# An antibody Fv against a YcxB-like domain

The surface this Fv covers on the YcxB-like C-terminal domain-containing protein of Agarivorans albus is built mostly from strands. Aromatic and aliphatic side chains form a hydrophobic patch, bordered by lysines and short loops.

Target: MGKPEATLELESYRFRVASGAGSSEIEWSLIKQVWKFDGLWLLFFSAGEFMTLPTENISGENLEFILTRLEEVGAKVV

Starting Fv: VH: EVQLQESGPGLVKPGGSLSLSCAASGFSFRVDLESWVRQTPERGLEWVAYIFNIPDYTYAPSTVKGRFTVSRDNAKNTLYLQMNSLTSEDTAVYYCAARSPDSPVQFQYWGQGTLVTVSS VL: DIQMTQSPASLSASVGDRVTITCRASENLYDFLAWYQQKPGKSPKLLVYNGDTLEEGVPSRFSGSGSGTDFSLTISSLQPEDFATYYCQHMDARQATFGSGTKLEIK

Predicted complex (target, then binder):
Amino acid sequence: MGKPEATLELESYRFRVASGAGSSEIEWSLIKQVWKFDGLWLLFFSAGEFMTLPTENISGENLEFILTRLEEVGAKVV
Amino acid sequence: EVQLQESGPGLVKPGGSLSLSCAASGFSFRVDLESWVRQTPERGLEWVAYIFNIPDYTYAPSTVKGRFTVSRDNAKNTLYLQMNSLTSEDTAVYYCAARSPDSPVQFQYWGQGTLVTVSS
Amino acid sequence: DIQMTQSPASLSASVGDRVTITCRASENLYDFLAWYQQKPGKSPKLLVYNGDTLEEGVPSRFSGSGSGTDFSLTISSLQPEDFATYYCQHMDARQATFGSGTKLEIK
């Protein structure tokens, strides 16, 4: 038994996270703040609600794309 | 229900070291930010150090010029603060504080505080 | 680093008064702001989080408002047990920052 594989699909308006358990589509504009730790980002929808994004398997190009989209919608990146 | 209790007060000479502990009951330190916060009349509440812990990822930055290190022992539900190279400016009441997994950006639980005195 | 200016530093008021305490940040905090009450010899107690959400068990005379850079804590009708020091607080990945405090004293 290993960890479920997950996929990340990046679009201009939103991103999609899919795994064996299901999928979610999330608009970039819903994210208010990002906390960047080494290997892991927290994406906050509000102070009380966030998701985790493991970054160890995401290319630098894709991380740059994600940050660009988040900055365009006014998210605070720390 | 949730209770945090710091170790008893400490007296230490300048340049010395002290280790504080914070025992938890009714709550295990896990997916949230657990912190040490200190207080003096002159500076008020000051964040000292924290440990951020979620499943399979633990992050514990040290923030007071590398002199203070936070750690935890999950088997004992205990958070630690190692303080080295202490000066009189480190004299304060030290609190441990914790946040729930669902609300990681504020301190929902606090210990009763313990006085640390650094003096000759 | 984020600068937080809490006002006033002290305030004298009577039982039954309405008081407002403010916290102003140097940058947008969204709703990442909390308010605490501390009585002498006691640890801080969370009153309000997420800018305007009242913690369970906190009397409804307390309310938080604001988002962004300007936040307020209001007590609509002071009670004897409300005389204490009040702190605002913000947190991000780098640090937790507290306001300097507002001491609320009985007139």
């Amino acid at each position: 038994m290993g960890k479920p594989e997950a996929t990340l699909e990046l679009e201009s308006y939103r991103f999609r996270v899919a795994s064996g358990a299901g999928s979610s589509e999330i608009e970039w504009s819903l994210i208010k703040q990002v906390w960047k730790f080494d290997g892991l980002w927290l994406l906050f929808f509000s102070a009380g609600e966030f998701m985790t994004l493991p970054t160890e398997n995401i290319s630098g190009e894709n991380l740059e794309f994600i940050l660009t989209r988040l900055e365009e919608v006014g998210a605070k990146v720390v | 229900e949730v209770q945090l209790q710091e170790s008893g007060p400490g007296l230490v000479k300048p340049g010395g070291s002290l280790s504080l502990s914070c025992a938890a009951s009714g709550f295990s330190f896990r997916v949230d930010l657990e912190s040490w916060v200190r207080q003096t009349p002159e500076r008020g509440l000051e964040w000292v150090a924290y440990i951020f812990n979620i499943p399979d990822y633990t992050y514990a930055p040290s923030t007071v010029k590398g002199r203070f290190t936070v750690s935890r022992d999950n088997a004992k539900n205990t958070l630690y603060l190692q303080m080295n190279s202490l000066t009189s400016e480190d004299t304060a009441v030290y609190y441990c504080a914790a946040r729930s997994p669902d609300s990681p950006v504020q301190f929902q639980y606090w210990g009763q505080g313990t006085l640390v005195t650094v003096s000759s | 680093d984020i600068q937080m200016t809490q006002s006033p530093a002290s305030l004298s008021a009577s039982v039954g008064d309405r008081v407002t305490i403010t916290c102003r940040a140097s940058e947008n905090l969204y709703d990442f702001l909390a308010w605490y009450q501390q009585k002498p010899g006691k640890s801080p107690k969370l009153l309000v989080y997420n800018g305007d959400t009242l913690e369970e068990g906190v009397p409804s005379r307390f309310s938080g408002s604001g988002s962004g850079t300007d936040f307020s804590l209001t007590i609509s009708s002071l009670q004897p047990e409300d005389f204490a020091t009040y702190y605002c607080q913000h947190m991000d990945a780098r640090q937790a920052t507290f306001g300097s405090g507002t001491k609320l004293e009985i007139k």

HC and LC denote the heavy and light chains, numbered sequentially along each rather than by an antibody convention. All structures and changes in binding are computed, and none has been checked by measurement. Each mutant is built on the incumbent, the best design so far, and compared with it.

## CDR-L1 and CDR-H3

LC Y30N + LC F32Y lowers predicted affinity. In the starting design, LC Y30 lies against target K32 and hydrogen-bonds to the G74 backbone, while LC F32 rests on target Q33, F44, S46 and A47. Asparagine offers less packing surface, and tyrosine adds a hydroxyl to a well-contacted ring. The mutant has no reliable pose, so either could be responsible.

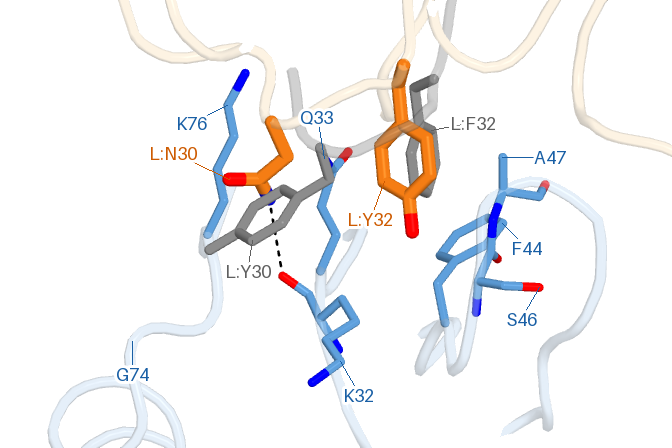
LC Y30N + LC F32Y near target K32, Q33 and F44, with old side chains gray, new ones orange and target residues blue. Throughout, dashed lines are the polar contacts of just the one model drawn; the text follows the consensus of the predictions, so the two can differ.

With HC P104L + LC L29D, predicted affinity is much lower, and the complex cannot be placed with confidence. HC P104 sits on target F44 and F50, which should tolerate leucine chemically. LC L29 has no steady target contact, but this position commonly anchors CDR-L1 internally, so a charge might disturb the loop.

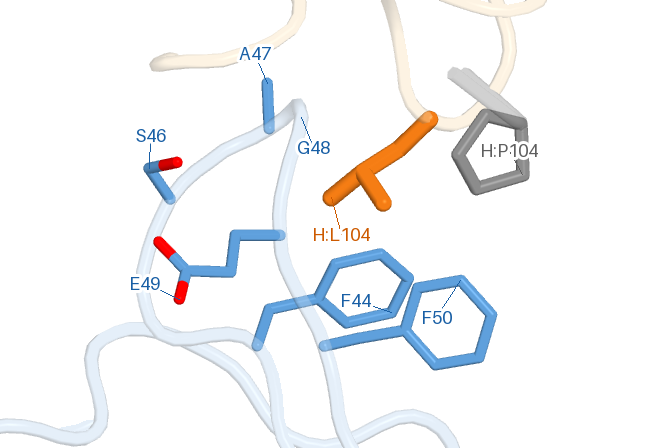
HC P104L near target F44 and F50, overlaid on the incumbent's pose.

## The hydrophobic patch

Predicted affinity is lower for HC I54D + LC D92S. HC I54 packs against target L40, an unpromising neighbor for a carboxylate, and serine shortens the side chain with which LC D92 reaches target W35 and V78. Both costs are inferred, since no dependable pose emerges.

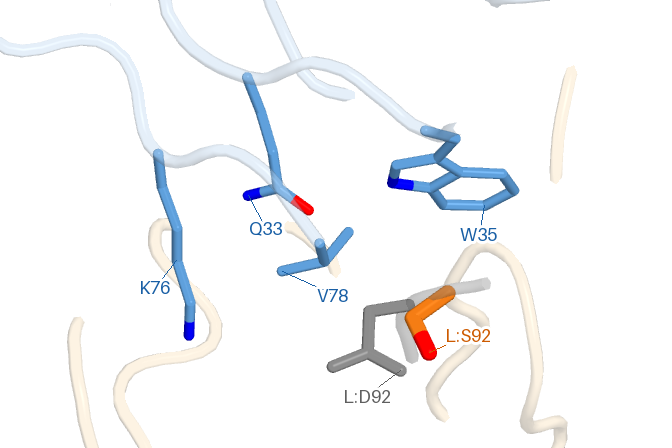
LC D92S beside target W35, K76 and V78.

HC I54L + HC P104G + LC M91L + LC A93F also gives lower predicted affinity. The leucines are conservative replacements, one at target L40 and one where LC M91 grazes target W35. Glycine removes the ring facing target F44 and F50, and phenylalanine may be too large where LC A93 meets target W35 and F37. An uncertain pose leaves these possibilities unresolved.

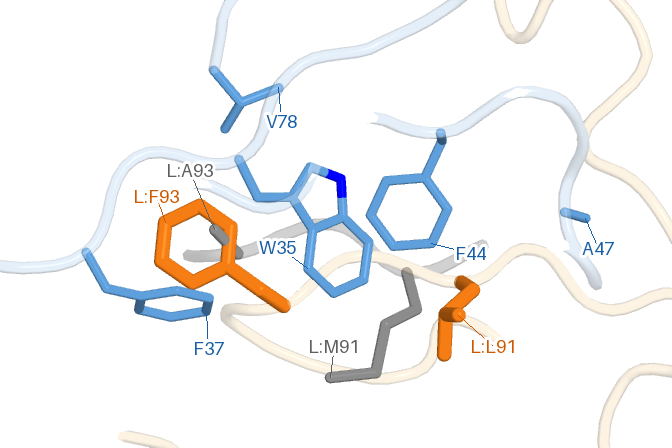
LC M91L + LC A93F near target W35 and F37.

For HC P104I + HC V105T, predicted affinity is higher. Isoleucine keeps proline's contacts with target F44 and F50 and also reaches W35. Threonine, shaped like valine, stays on target W35 and A47, gives up F44, and hydrogen-bonds to the A47 backbone. Elsewhere, HC I54 gains target L42 and LC D31 packs against A47, while HC L33 leaves W35. The pair plausibly matches a hydrophobic surface with a polar edge, and it becomes the incumbent.

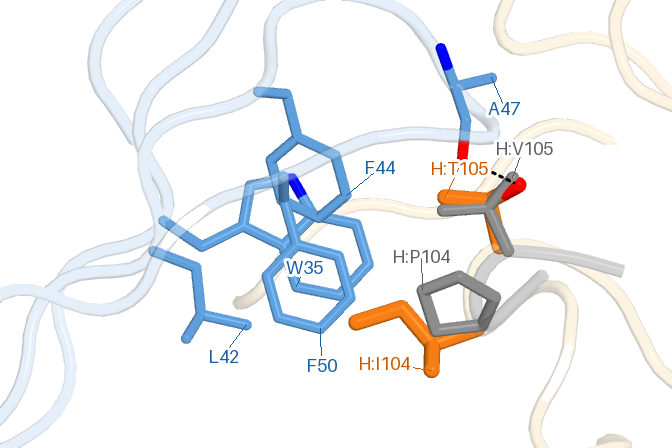
HC P104I + HC V105T among target W35, F44, A47 and F50.

## The CDR-H2 flank

HC Y50D + HC Y57R leaves predicted affinity essentially unchanged. HC Y50 only brushes target F37, and aspartate makes no steady contact. At HC 57, arginine exchanges tyrosine's packing on target L40 for contacts with F37 and D38, including a salt bridge to D38. LC A93 gains target V78, but HC I54 loses L42. Gains and losses seem to cancel, and the incumbent stays.

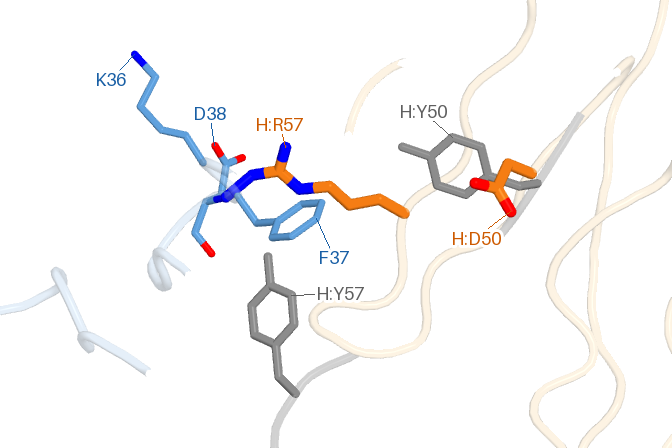
HC Y50D + HC Y57R near target F37 and D38, with the old binder overlaid on the new pose.

## Around target W35 and A47

Predicted affinity is far lower with HC T105S + LC Y30G + LC A93V + LC R94N, which has no trustworthy pose. Serine lacks a methyl group where threonine meets target W35 and A47, and glycine removes the ring lying on target K32. Valine adds bulk against target W35 and F37, while LC R94 had only skimmed V78. No single replacement can be blamed.

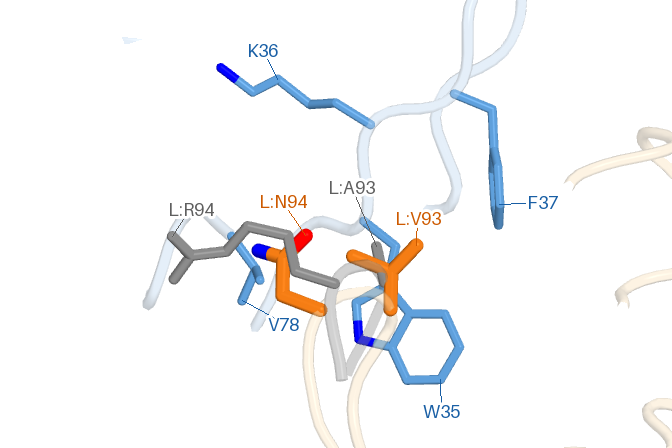
LC A93V + LC R94N near target W35, F37 and V78.

HC T105Y + LC N50L yields much lower predicted affinity too. Both original residues touch target A47, with threonine also bonding to its backbone. A tyrosine ring may not fit there, and leucine removes a polar amide, although the modelled complex is too uncertain to show either effect.

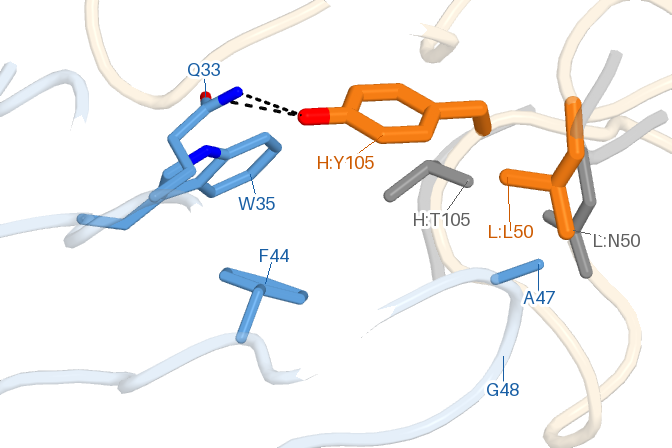
HC T105Y + LC N50L around target W35, A47 and G48.

LC D31H + LC H90A brings sharply lower predicted affinity and no convincing pose. LC D31 fits against target S46 and A47 and hydrogen-bonds to the A47 backbone, an arrangement that a bulkier imidazole may not reproduce. LC H90 has only glancing contact with target Q33 and K76, but could help support CDR-L3.

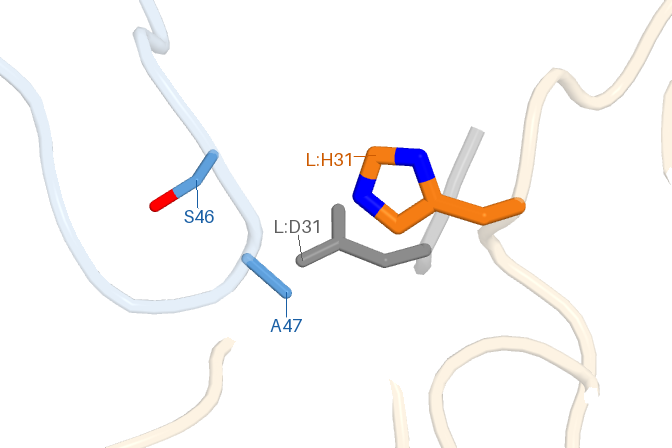
LC D31H beside target S46 and A47.

## The polar rim

The mutant HC F52L + HC P101F + LC Y30D + LC Q95E has higher predicted affinity. At HC 52, leucine keeps target F37 but lets go of L42. At LC 30, aspartate trades tyrosine's contacts with target K32 and G74 for a hydrogen bond to Q33. HC 101 and LC 95 make no steady contact before or after. Meanwhile, the LC N28 backbone bonds to target K76, and LC A93 reaches V78. Added negative charge may suit this lysine-bearing edge, though nothing isolates that effect. All four replacements are carried forward.

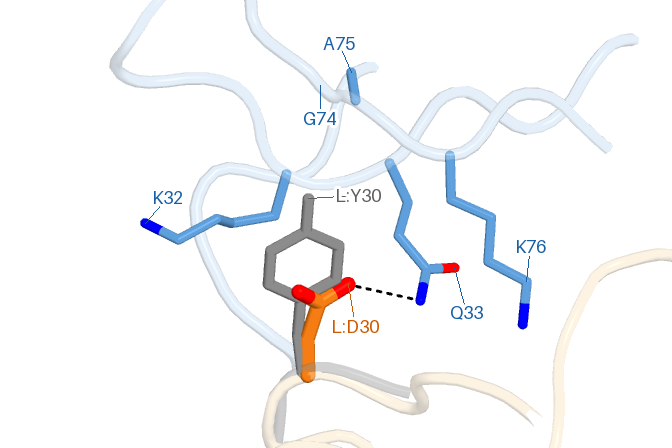
LC Y30D near target K32, Q33 and K76.

With HC P55K + LC R94N, predicted affinity is lower. Neither original residue has a steady target contact. The lysine forms a salt bridge with target E56 and the asparagine just grazes V78, while LC A93 loses its V78 packing. The contacts do not clearly explain the decline; an exposed salt bridge may be worth little, and the proline may have been shaping CDR-H2.

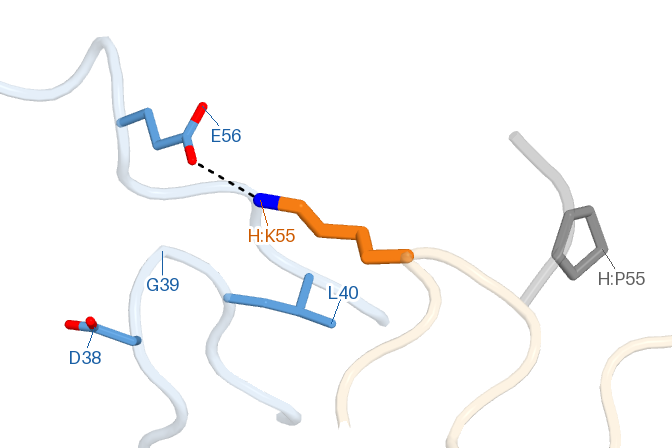
HC P55K near target D38, L40 and E56, with the old binder overlaid on the new pose.

Predicted affinity is higher for HC S103R + LC D92E, which becomes the incumbent. Glutamate, one methylene longer than aspartate, forms a salt bridge with target K76 and keeps V78, while leaving W35. LC M91 now packs against target W35 and LC R94 bonds to the K36 backbone, although LC N28 loses its bond to K76. HC S103 had brushed target A47 and G48, and arginine makes no steady contact. The glutamate's reach is an attractive explanation, but it is not tested alone.

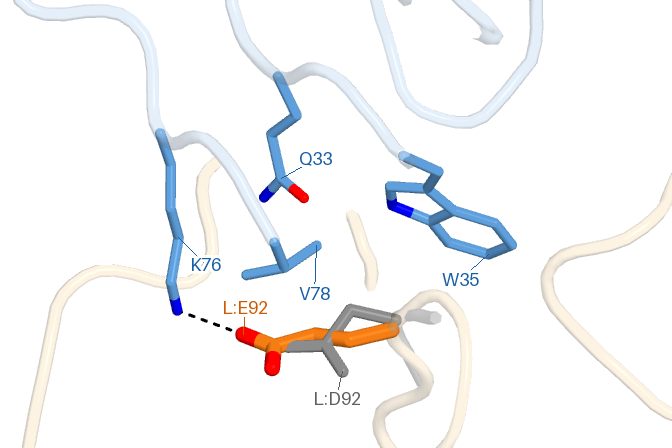
LC D92E beside target W35, K76 and V78.

## The aromatic center and its borders

HC I104P + LC D31H makes predicted affinity much lower. The restored proline keeps target F44 and F50 and touches L42, but loses W35. Histidine gives up the packing on target S46 and the A47 backbone hydrogen bond, barely reaching A47, and HC T105 loses its packing on A47 as well. Both mutants containing LC D31H fare badly, which suggests that aspartate matters here, though each carries another replacement.

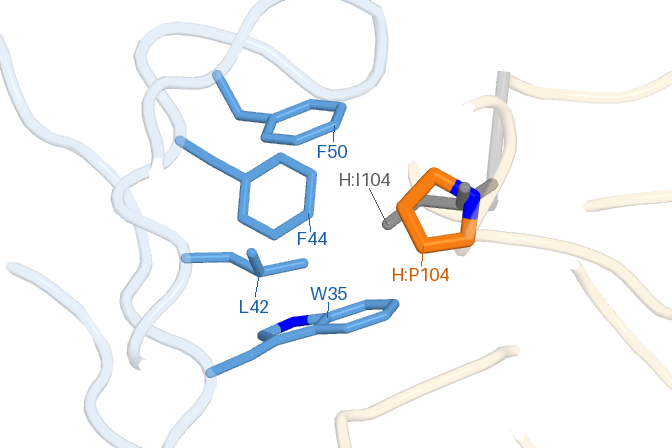
HC I104P among target W35, L42, F44 and F50.

For HC L52I + HC T105V + LC L29H + LC M91W, predicted affinity is far lower, with no credible pose. Isoleucine shifts the branch point against target F37, and valine restores the starting residue at W35 and A47. Histidine might unsettle CDR-L1, where LC L29 only skims target Q33. Tryptophan could crowd target W35, which the flexible methionine accommodates.

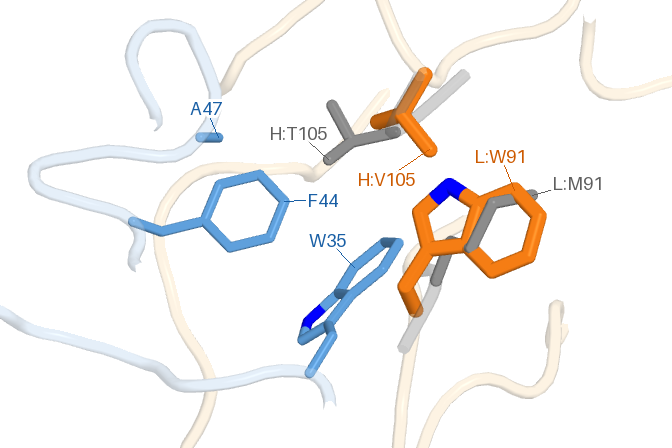
HC T105V + LC M91W near target W35, F44 and A47, overlaid on the incumbent's pose.

Much lower predicted affinity also follows HC P55K + HC T105L + LC A93T + LC R94N. This repeats the earlier lysine and asparagine pair, but now removes an arginine that bonds to the target K36 backbone. Leucine enlarges the residue at target W35 and A47, and threonine adds a polar branch against W35 and F37. With the pose unresolved, crowding remains a guess.

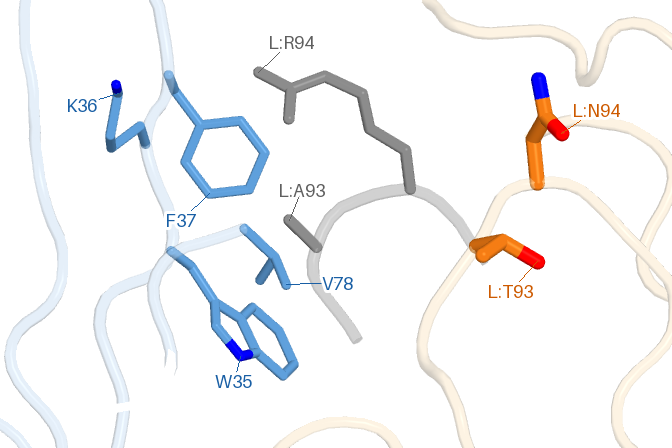
LC A93T + LC R94N near target W35, K36 and F37, overlaid on the incumbent's pose.

## What this surface wants

The best design carries HC F52L + HC P101F + HC S103R + HC P104I + HC V105T + LC Y30D + LC D92E + LC Q95E. Its predicted affinity is far higher than the starting design's, and its interface is modelled with moderate confidence.

Final Fv: VH: EVQLQESGPGLVKPGGSLSLSCAASGFSFRVDLESWVRQTPERGLEWVAYILNIPDYTYAPSTVKGRFTVSRDNAKNTLYLQMNSLTSEDTAVYYCAARSFDRITQFQYWGQGTLVTVSS VL: DIQMTQSPASLSASVGDRVTITCRASENLDDFLAWYQQKPGKSPKLLVYNGDTLEEGVPSRFSGSGSGTDFSLTISSLQPEDFATYYCQHMEAREATFGSGTKLEIK

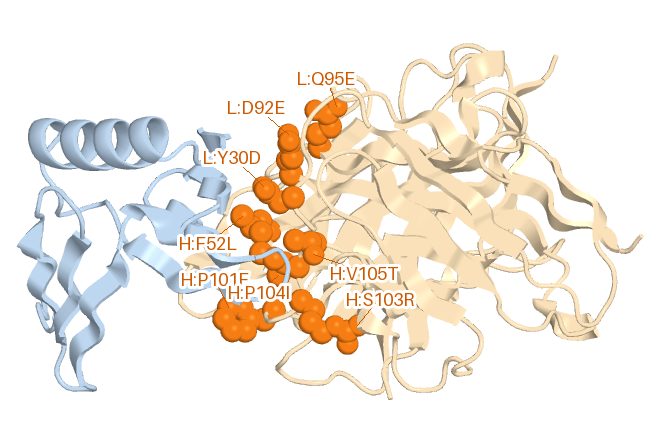
The whole final complex, with the target pale blue, the binder pale orange and side chains that differ from the start as orange spheres.

The predictions favor close hydrophobic packing at the center. HC I104 spans target W35, F44 and F50, while LC F32, LC M91 and the small LC A93 also meet W35. HC F101 touches target F50 in the final model. On the flank, HC L52 and HC Y59 cover target F37, and HC I54 and HC Y57 cover L40.

At the rim, they favor acidic side chains: LC E27 and LC E92 for target K76, LC D30 for Q33, and LC D31 for the A47 backbone. LC R94 and HC Y59 bond to the target backbone at K36 and D38, respectively. HC 105 appears to suit a compact threonine, although its hydrogen bond does not persist in the final model.

They disfavor mutants with large residues at HC 105, anything bigger than alanine at LC 93, histidine at LC 31, or polar replacements for LC L29. New salt bridges to target D38 or E56 come with no predicted gain. Because every mutant combines replacements, these preferences remain inferences about individual positions.